Engineer: The target is a GIY-YIG nuclease family protein from Flavobacteriaceae, with this sequence: MNFYVYIISNKKMGTIYIGYTNDLKKRMYRHKRGAGSKFASKYNLNLLVYYEKFKFPMPAIKREKQLKKWNRNWKINLINDFNPNWEDLTYFFD

The starting binder is a nanobody, numbered sequentially along its chain: EVQLVESGGGLVQPGGSLRLSCAASGFTFDDNDVIHWVRRAPGKGEELVARIHLDPGLTYYADSVKGRFTISADISKNTAYLQMNSLRVEDTAVYYCARSIHGPYSQGPGPPERHWGQGTLVTVSS

A model of the two together, with the target as the first chain:
């Protein structure tokens, strides 16, 4: 079983939201339907632009908390290094 | 201890092909790792050539190399590759492999920490 810390957005360099899940396919389905979180729904955050994969839940939870404390530029640096075009990565989980 | 070693560079004619290898030692590539190929031509700055996220295999290429270069990795061999086809004189550069650390081993704010290899020279000339 894999655990994920992920970032969703509405466009390149757009508003971002950081989440944690053990089922990224199901979680993205909920986000795309506006059922993921109130913040994600309000800003129409439907693009999976970044994620990190973990074998255990505790490292993932710690990482999520760490990233949520980072300023925007630091999170943008992660996304740009990983996915410079901010492509929607959900198709890798179909 | 941690080392990336590039190989496969050399002299080739325009239109030719080369395959660069980047072997890791002192660590094992992780699913979260991003591997970059960066080149530096004489008198020029760094140019990102290609990038791959090892899982799920998401790739990125500079416009100057799209359709001609292919980045890949074999985690079981702890090695990344850059296949360079239809080489042009402007591809002449020292090619560097770099690894960006993501996930549980990424500790600080700012740009992801990178480990660099020593570089391998590619010369495209008649």
């Amino acid at each position: 079983m894999n655990f994920y810390v992920y970032i969703i957005s509405n466009k390149k360099m757009g508003t971002i939201y950081i989440g944690y899940t053990n089922d990224l396919k199901k979680r993205m389905y909920r986000h795309k339907r506006g059922a993921g979180s109130k913040f994600a729904s309000k800003y129409n955050l439907n693009l999976l632009v970044y994620y990190e994969k973990f074998k255990f839940p505790m490292p993932a939870i710690k990482r999520e908390k760490q990233l949520k404390k980072w300023n925007r530029n630091w999170k943008i640096n992660l996304i740009n290094d990983f996915n410079p075009n901010w492509e929607d990565l959900t198709y890798f989980f179909d | 201890e941690v080392q990336l070693v590039e190989s496969g560079g050399g002299l080739v004619q325009p239109g030719g092909s080369l395959r660069l290898s980047c072997a890791a030692s002192g660590f094992t590539f992780d699913d979260n790792d991003v591997i970059h190929w960066v080149r530096r031509a004489p008198g020029k700055g760094e140019e990102l050539v290609a990038r791959i996220h090892l899982d799920p295999g998401l790739t990125y290429y500079a416009d100057s190399v799209k359709g001609r270069f292919t980045i890949s990795a074999d985690i079981s061999k702890n090695t990344a590759y850059l296949q360079m086809n239809s080489l042009r004189v402007e591809d002449t550069a020292v090619y560097y492999c770099a690894r960006s650390i993501h996930g549980p081993y990424s500790q600080g704010p700012g740009p992801p920490e990178r480990h660099w290899g020593q570089g391998t020279l590619v010369t495209v000339s008649s």

Where does it sit?

Analyst: On a site that includes the target's strand from Tyr50 to Phe54 and helical residues such as Arg63, Phe82 and Phe92. The binder's CDR2 loop covers a largely hydrophobic patch, CDR3 reaches toward target Arg63 and Trp74, and binder Asp31 and Asp55 form salt bridges with target Lys53. All structures and outcomes here are a structural model's predictions, unverified by measurement.

Engineer: With that design as the template, what does P56Q/P112E do?

Analyst: It ranks about the same, so the template stays. In CDR2, Pro56 rests against target Tyr51 and Phe92. Gln56 keeps only Phe92, but binder His53 and Asp55 now meet Tyr51, perhaps compensating. In CDR3, Glu112 gives up the proline's contact with target Asp81.

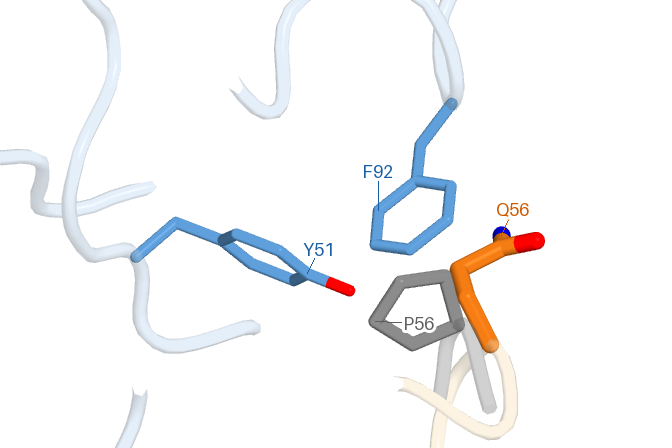
P56Q beside target Tyr51 and Phe92, with the old side chain gray, the new one orange and target residues blue. Only one of the repeated predictions is pictured each time, with dashes for its possible hydrogen bonds; the description keeps to bonds found in a majority of the models.

Engineer: What about D55E/P56G?

Analyst: It is predicted to weaken binding greatly and is dropped. Binder Asp55 has a backbone hydrogen bond to target Tyr51 besides its salt bridge, and Pro56 supplies packing, whereas the variant cannot be placed reliably. A longer acid beside a flexible glycine may unsettle CDR2, though either mutation could be responsible.

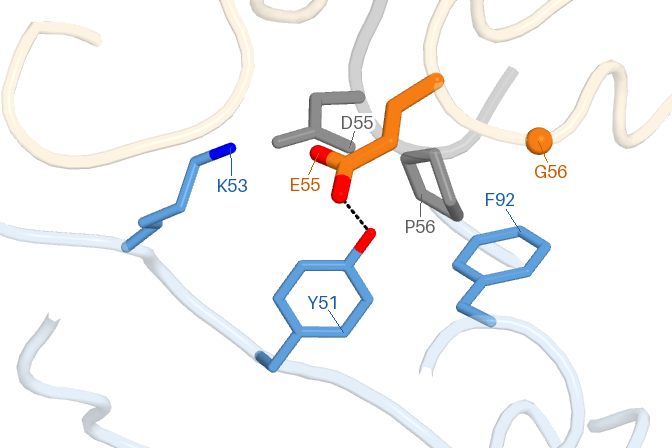
D55E/P56G with target Tyr51, Lys53 and Phe92.

Engineer: And G110L, in CDR3?

Analyst: Predicted affinity is essentially unchanged, and glycine stays. Neither residue makes steady contact with the target, so the added hydrophobic surface apparently has no partner.

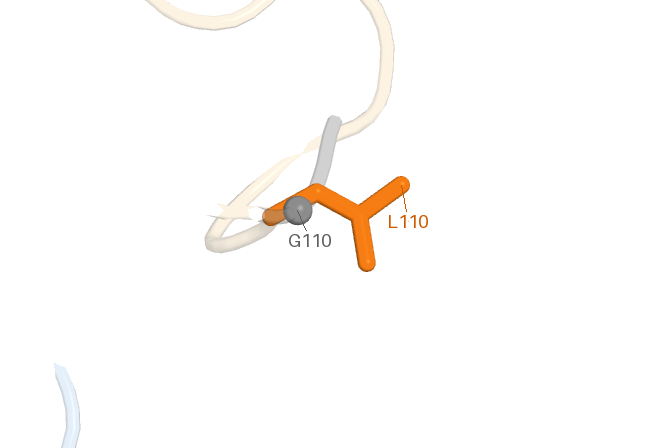
G110L, with the old binder laid onto the new pose and no target residue near enough to draw.

Engineer: How does P112S fare?

Analyst: It comes out level and is not kept. The serine loses the proline's packing against target Asp81, while binder Ser106 gains a backbone hydrogen bond to target Gln66. The proline's contact looks either minor or easily replaced.

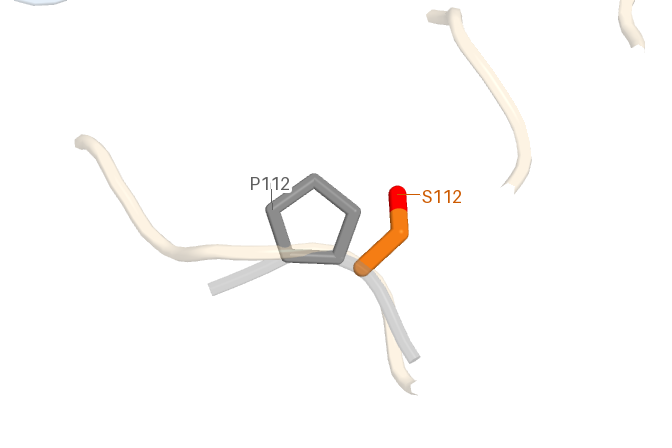
P112S, with the old binder overlaid on the new pose and no target residue within drawing range.

Engineer: The next round is D55R/S100L. What happens?

Analyst: It ranks worse, leaving the template in place. No dependable pose emerges. Arginine puts a positive charge where binder Asp55 pairs with target Lys53, so repulsion is plausible. Ser100 in CDR3 has no steady target contact, but its replacement could also contribute.

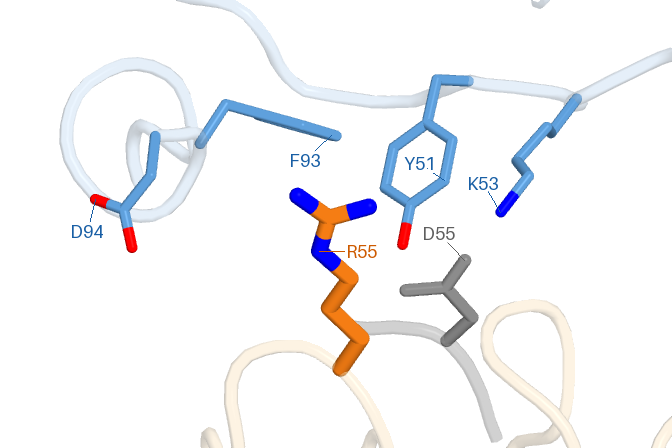
D55R with target Tyr51, Lys53, Phe93 and Asp94.

Engineer: And S100K alone?

Analyst: That is expected to be a weaker binder and is set aside. Its pose is uncertain, and the serine has no steady contact to lose, so contacts do not explain the result. Perhaps a long side chain disturbs the base of CDR3, which would also fit the leucine variant.

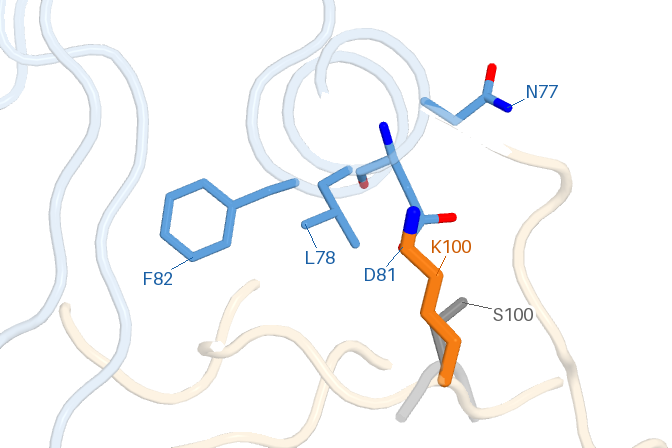
S100K laid onto the earlier design's pose, near target Asn77, Leu78, Asp81 and Phe82.

Engineer: What comes of R51K/G103Y?

Analyst: The ranking hardly moves, so neither is adopted. In CDR2, Lys51 does what the arginine does, donating a hydrogen bond to the backbone of target Asp81 and lying against Pro84. Both long, basic side chains seem suited to that role. In CDR3, Gly103 only grazes target Glu52, and the tyrosine finds no lasting partner.

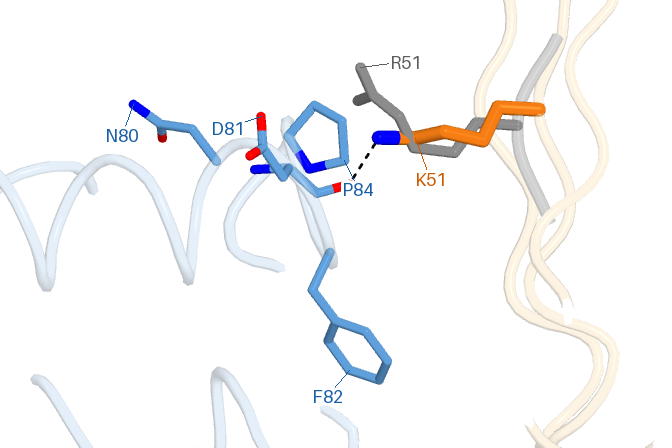
R51K with target Asn80, Asp81, Phe82 and Pro84.

Engineer: How about S106P/P112H?

Analyst: It roughly ties with the template, which stays. Binder Ser106 has a backbone hydrogen bond to target Arg63, while Pro106 merely brushes Gln66, and binder His112 loses the contact with target Asp81. Neighbors in CDR3 may make up the difference: Pro104 settles against target Arg63, and Tyr105 gains a backbone hydrogen bond to it and packing with target Leu78.

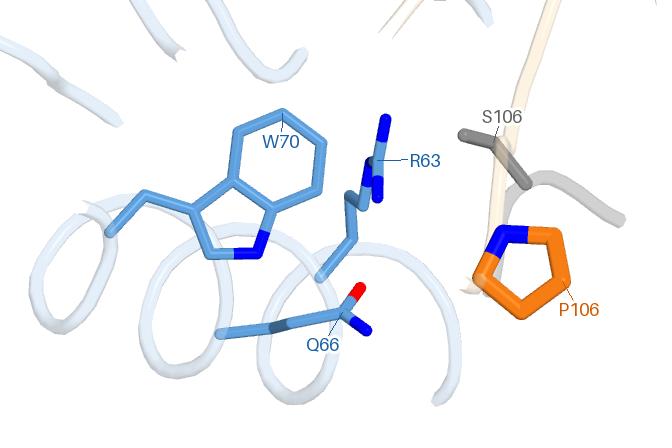
S106P with target Arg63, Gln66 and Trp70.

Engineer: What does N32Y/Q107D do?

Analyst: It is predicted to strengthen binding and becomes the template. In CDR1, Asn32 has no steady contact, but Tyr32 hydrogen-bonds to the backbone of target Lys53. In CDR3, Asp107 only skims target Gln66, as the glutamine does. Tyrosine's longer reach is the likelier explanation, although this round does not separate the mutations.

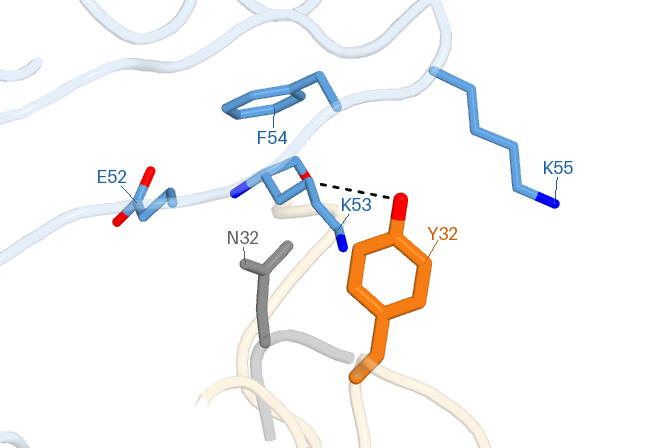
N32Y with target Glu52, Lys53, Phe54 and Lys55.

Engineer: From there, what about Y32E/G57Y?

Analyst: It comes out far behind in the prediction and is discarded. With no trustworthy pose, the cause is unclear. The variant removes the tyrosine that bonds to target Lys53, and it puts a bulky ring at binder Gly57, which lightly touches target Phe92. That ring might crowd the interface or strain CDR2.

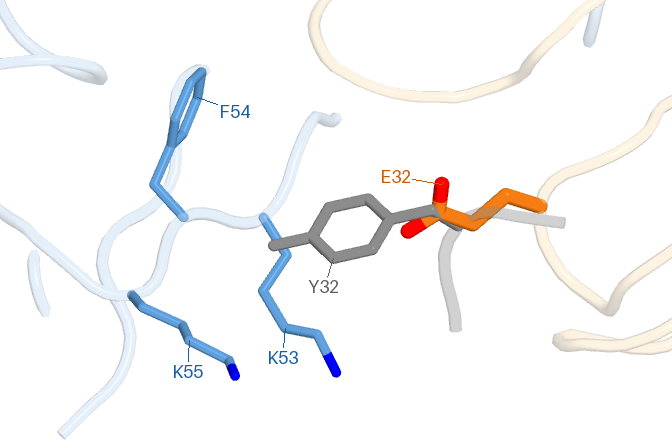
Y32E with target Lys53, Phe54 and Lys55.

Engineer: And P56I?

Analyst: Predicted affinity is higher, and the mutation joins the template. Ile56 keeps the proline's contacts with target Tyr51 and Phe92 and also reaches Phe93. A larger, branched hydrocarbon probably fills this aromatic patch more completely. Elsewhere, binder Asp107 gains a hydrogen bond to target Gln66.

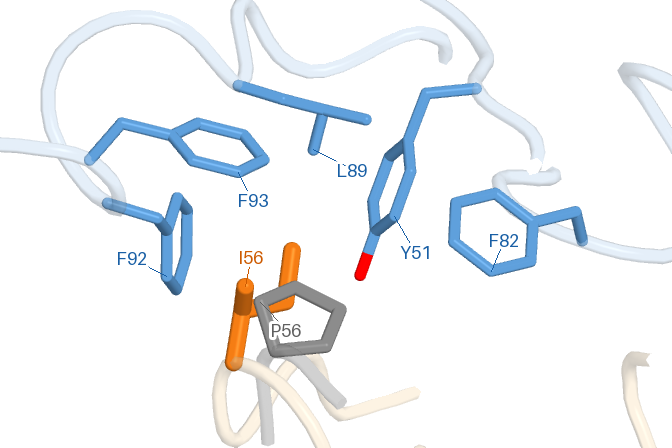
P56I with target Tyr51, Phe82, Leu89, Phe92 and Phe93.

Engineer: How does I56V/D107L compare?

Analyst: It ranks worse, so Ile56 and Asp107 remain. Valine, a carbon shorter, holds target Phe92 but loses Tyr51 and Phe93. Binder Leu58 also slips off Phe92, though binder Asp55 gains packing with Tyr51. Leu107 cannot make the aspartate's hydrogen bonds to target Gln66 and Trp70, and only grazes Arg63 and Trp70. Either set of losses could matter.

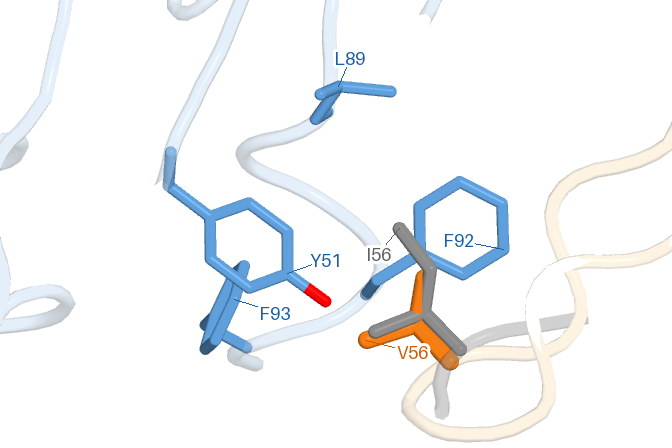
I56V with target Tyr51, Leu89, Phe92 and Phe93.

Engineer: What happens with H53I/I56E?

Analyst: The variant is expected to be a much weaker binder and is not carried forward. In the template, His53 lies against target Phe82 and Ile56 sits in the aromatic patch, but the variant has no reliable placement. Burying a glutamate's charge among those rings would probably be costly, and losing the histidine may hurt too.

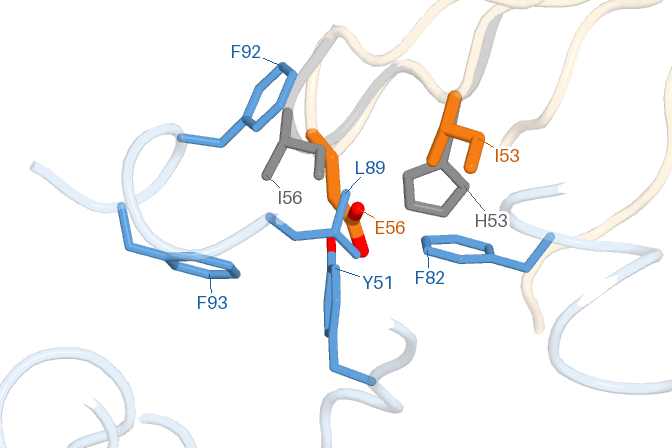
H53I/I56E laid onto the earlier design's pose, with target Tyr51, Phe82, Leu89, Phe92 and Phe93.

Engineer: And D107Y?

Analyst: Predicted affinity is about the same, and aspartate stays. Tyrosine loses the hydrogen bonds to target Gln66 and Trp70 and the packing against Gln66, with no steady contact in return. Those interactions therefore seem dispensable, which suggests, without proving, that valine is the costlier half of I56V/D107L.

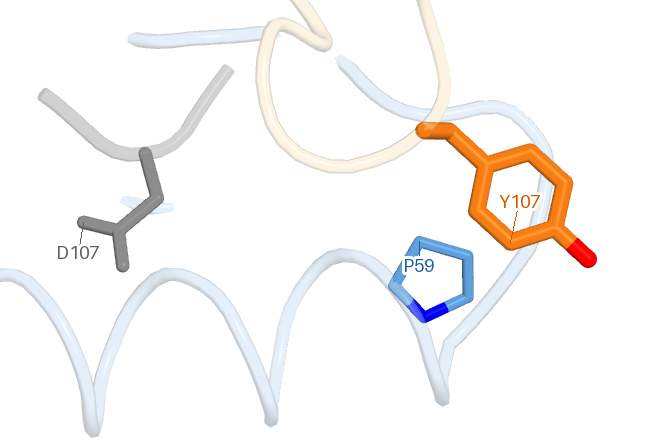
D107Y near target Pro59, with the old binder laid onto the new pose.

Engineer: What about G110K/R114L?

Analyst: It comes out ahead in the prediction, and both mutations enter the template. Neither CDR3 position has steady target contact before or after, so the contacts offer no explanation. An effect on loop shape is possible, and neither mutation can be credited alone.

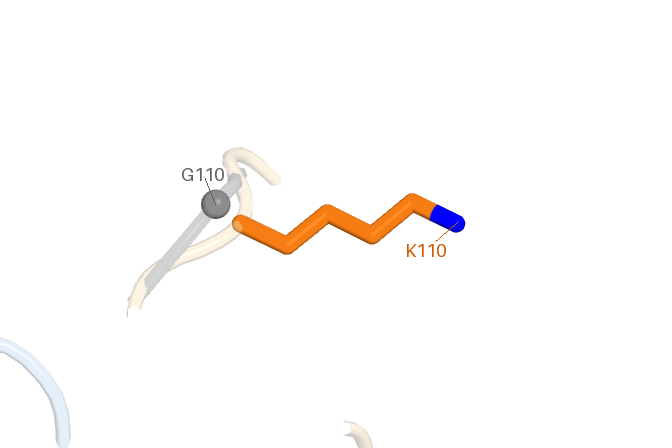
G110K, with no target residue close enough to draw.

Engineer: How does Y105D fare?

Analyst: It is predicted to weaken binding, so tyrosine is retained. In this template, Tyr105 of CDR3 nestles against target Glu52, Phe54 and Arg63 and hydrogen-bonds to the backbone of Lys53. Aspartate keeps none of this, probably because it lacks the ring's reach and surface. Other contacts appear without making up the loss: binder Pro104 and Gly108 form backbone hydrogen bonds to target Arg63 and Asn77 respectively, and binder Pro112 meets target Asp81.

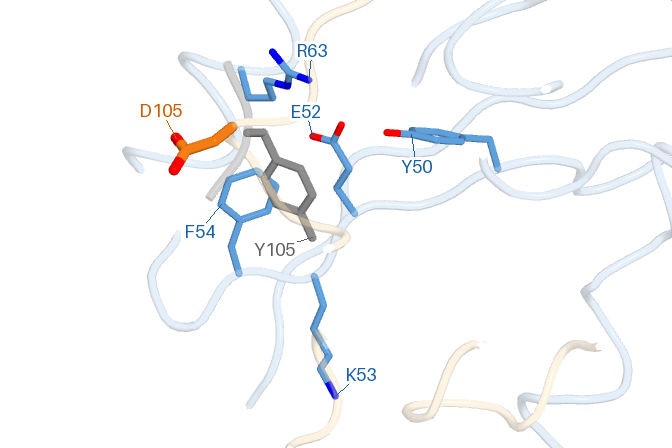
Y105D with target Tyr50, Glu52, Lys53, Phe54 and Arg63.

Engineer: Which design is best overall?

Analyst: The one carrying N32Y/P56I/Q107D/G110K/R114L, which ranks far better than the start and has a confidently predicted interface: EVQLVESGGGLVQPGGSLRLSCAASGFTFDDYDVIHWVRRAPGKGEELVARIHLDIGLTYYADSVKGRFTISADISKNTAYLQMNSLRVEDTAVYYCARSIHGPYSDGPKPPELHWGQGTLVTVSS

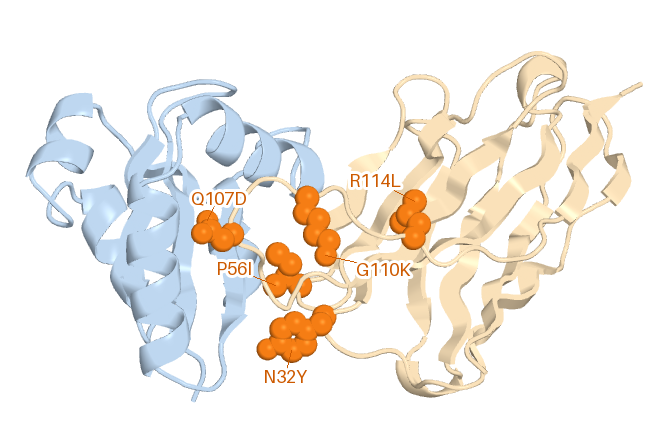
The whole final complex, with the target pale blue, the binder pale orange and side chains that differ from the start as orange spheres.

Engineer: So what does this target want from a binder?

Analyst: The predictions favor hydrophobic packing from CDR2 and tyrosines that reach the target's strand. The clearest evidence is for binder Ile56, against target Tyr51, Phe92 and Phe93, and binder Tyr105, which lies along the strand and bonds to the backbone of target Lys53. Paired mutations also point to binder Tyr32 for that backbone, and to binder Asp55, which joins Asp31 in pairing with the lysine's charge.

Binder His53, Leu58 and His102 cover target Phe82, binder Tyr60 meets target Pro84, and binder Pro109 meets target Trp74, though none is tested alone. Arginine or lysine appears to serve at binder position 51, while the contacts of binder residues 106, 107 and 112 seem replaceable. The binder's Lys110 and Leu114 are favored together, for unclear reasons.

The predictions disfavor aspartate at binder position 105 and lysine at 100. With less certainty, because the mutations come in pairs, they also argue against replacing the binder's Tyr32, His53, Asp55 or Gly57, and against glycine, valine or glutamate where Ile56 meets the aromatic patch.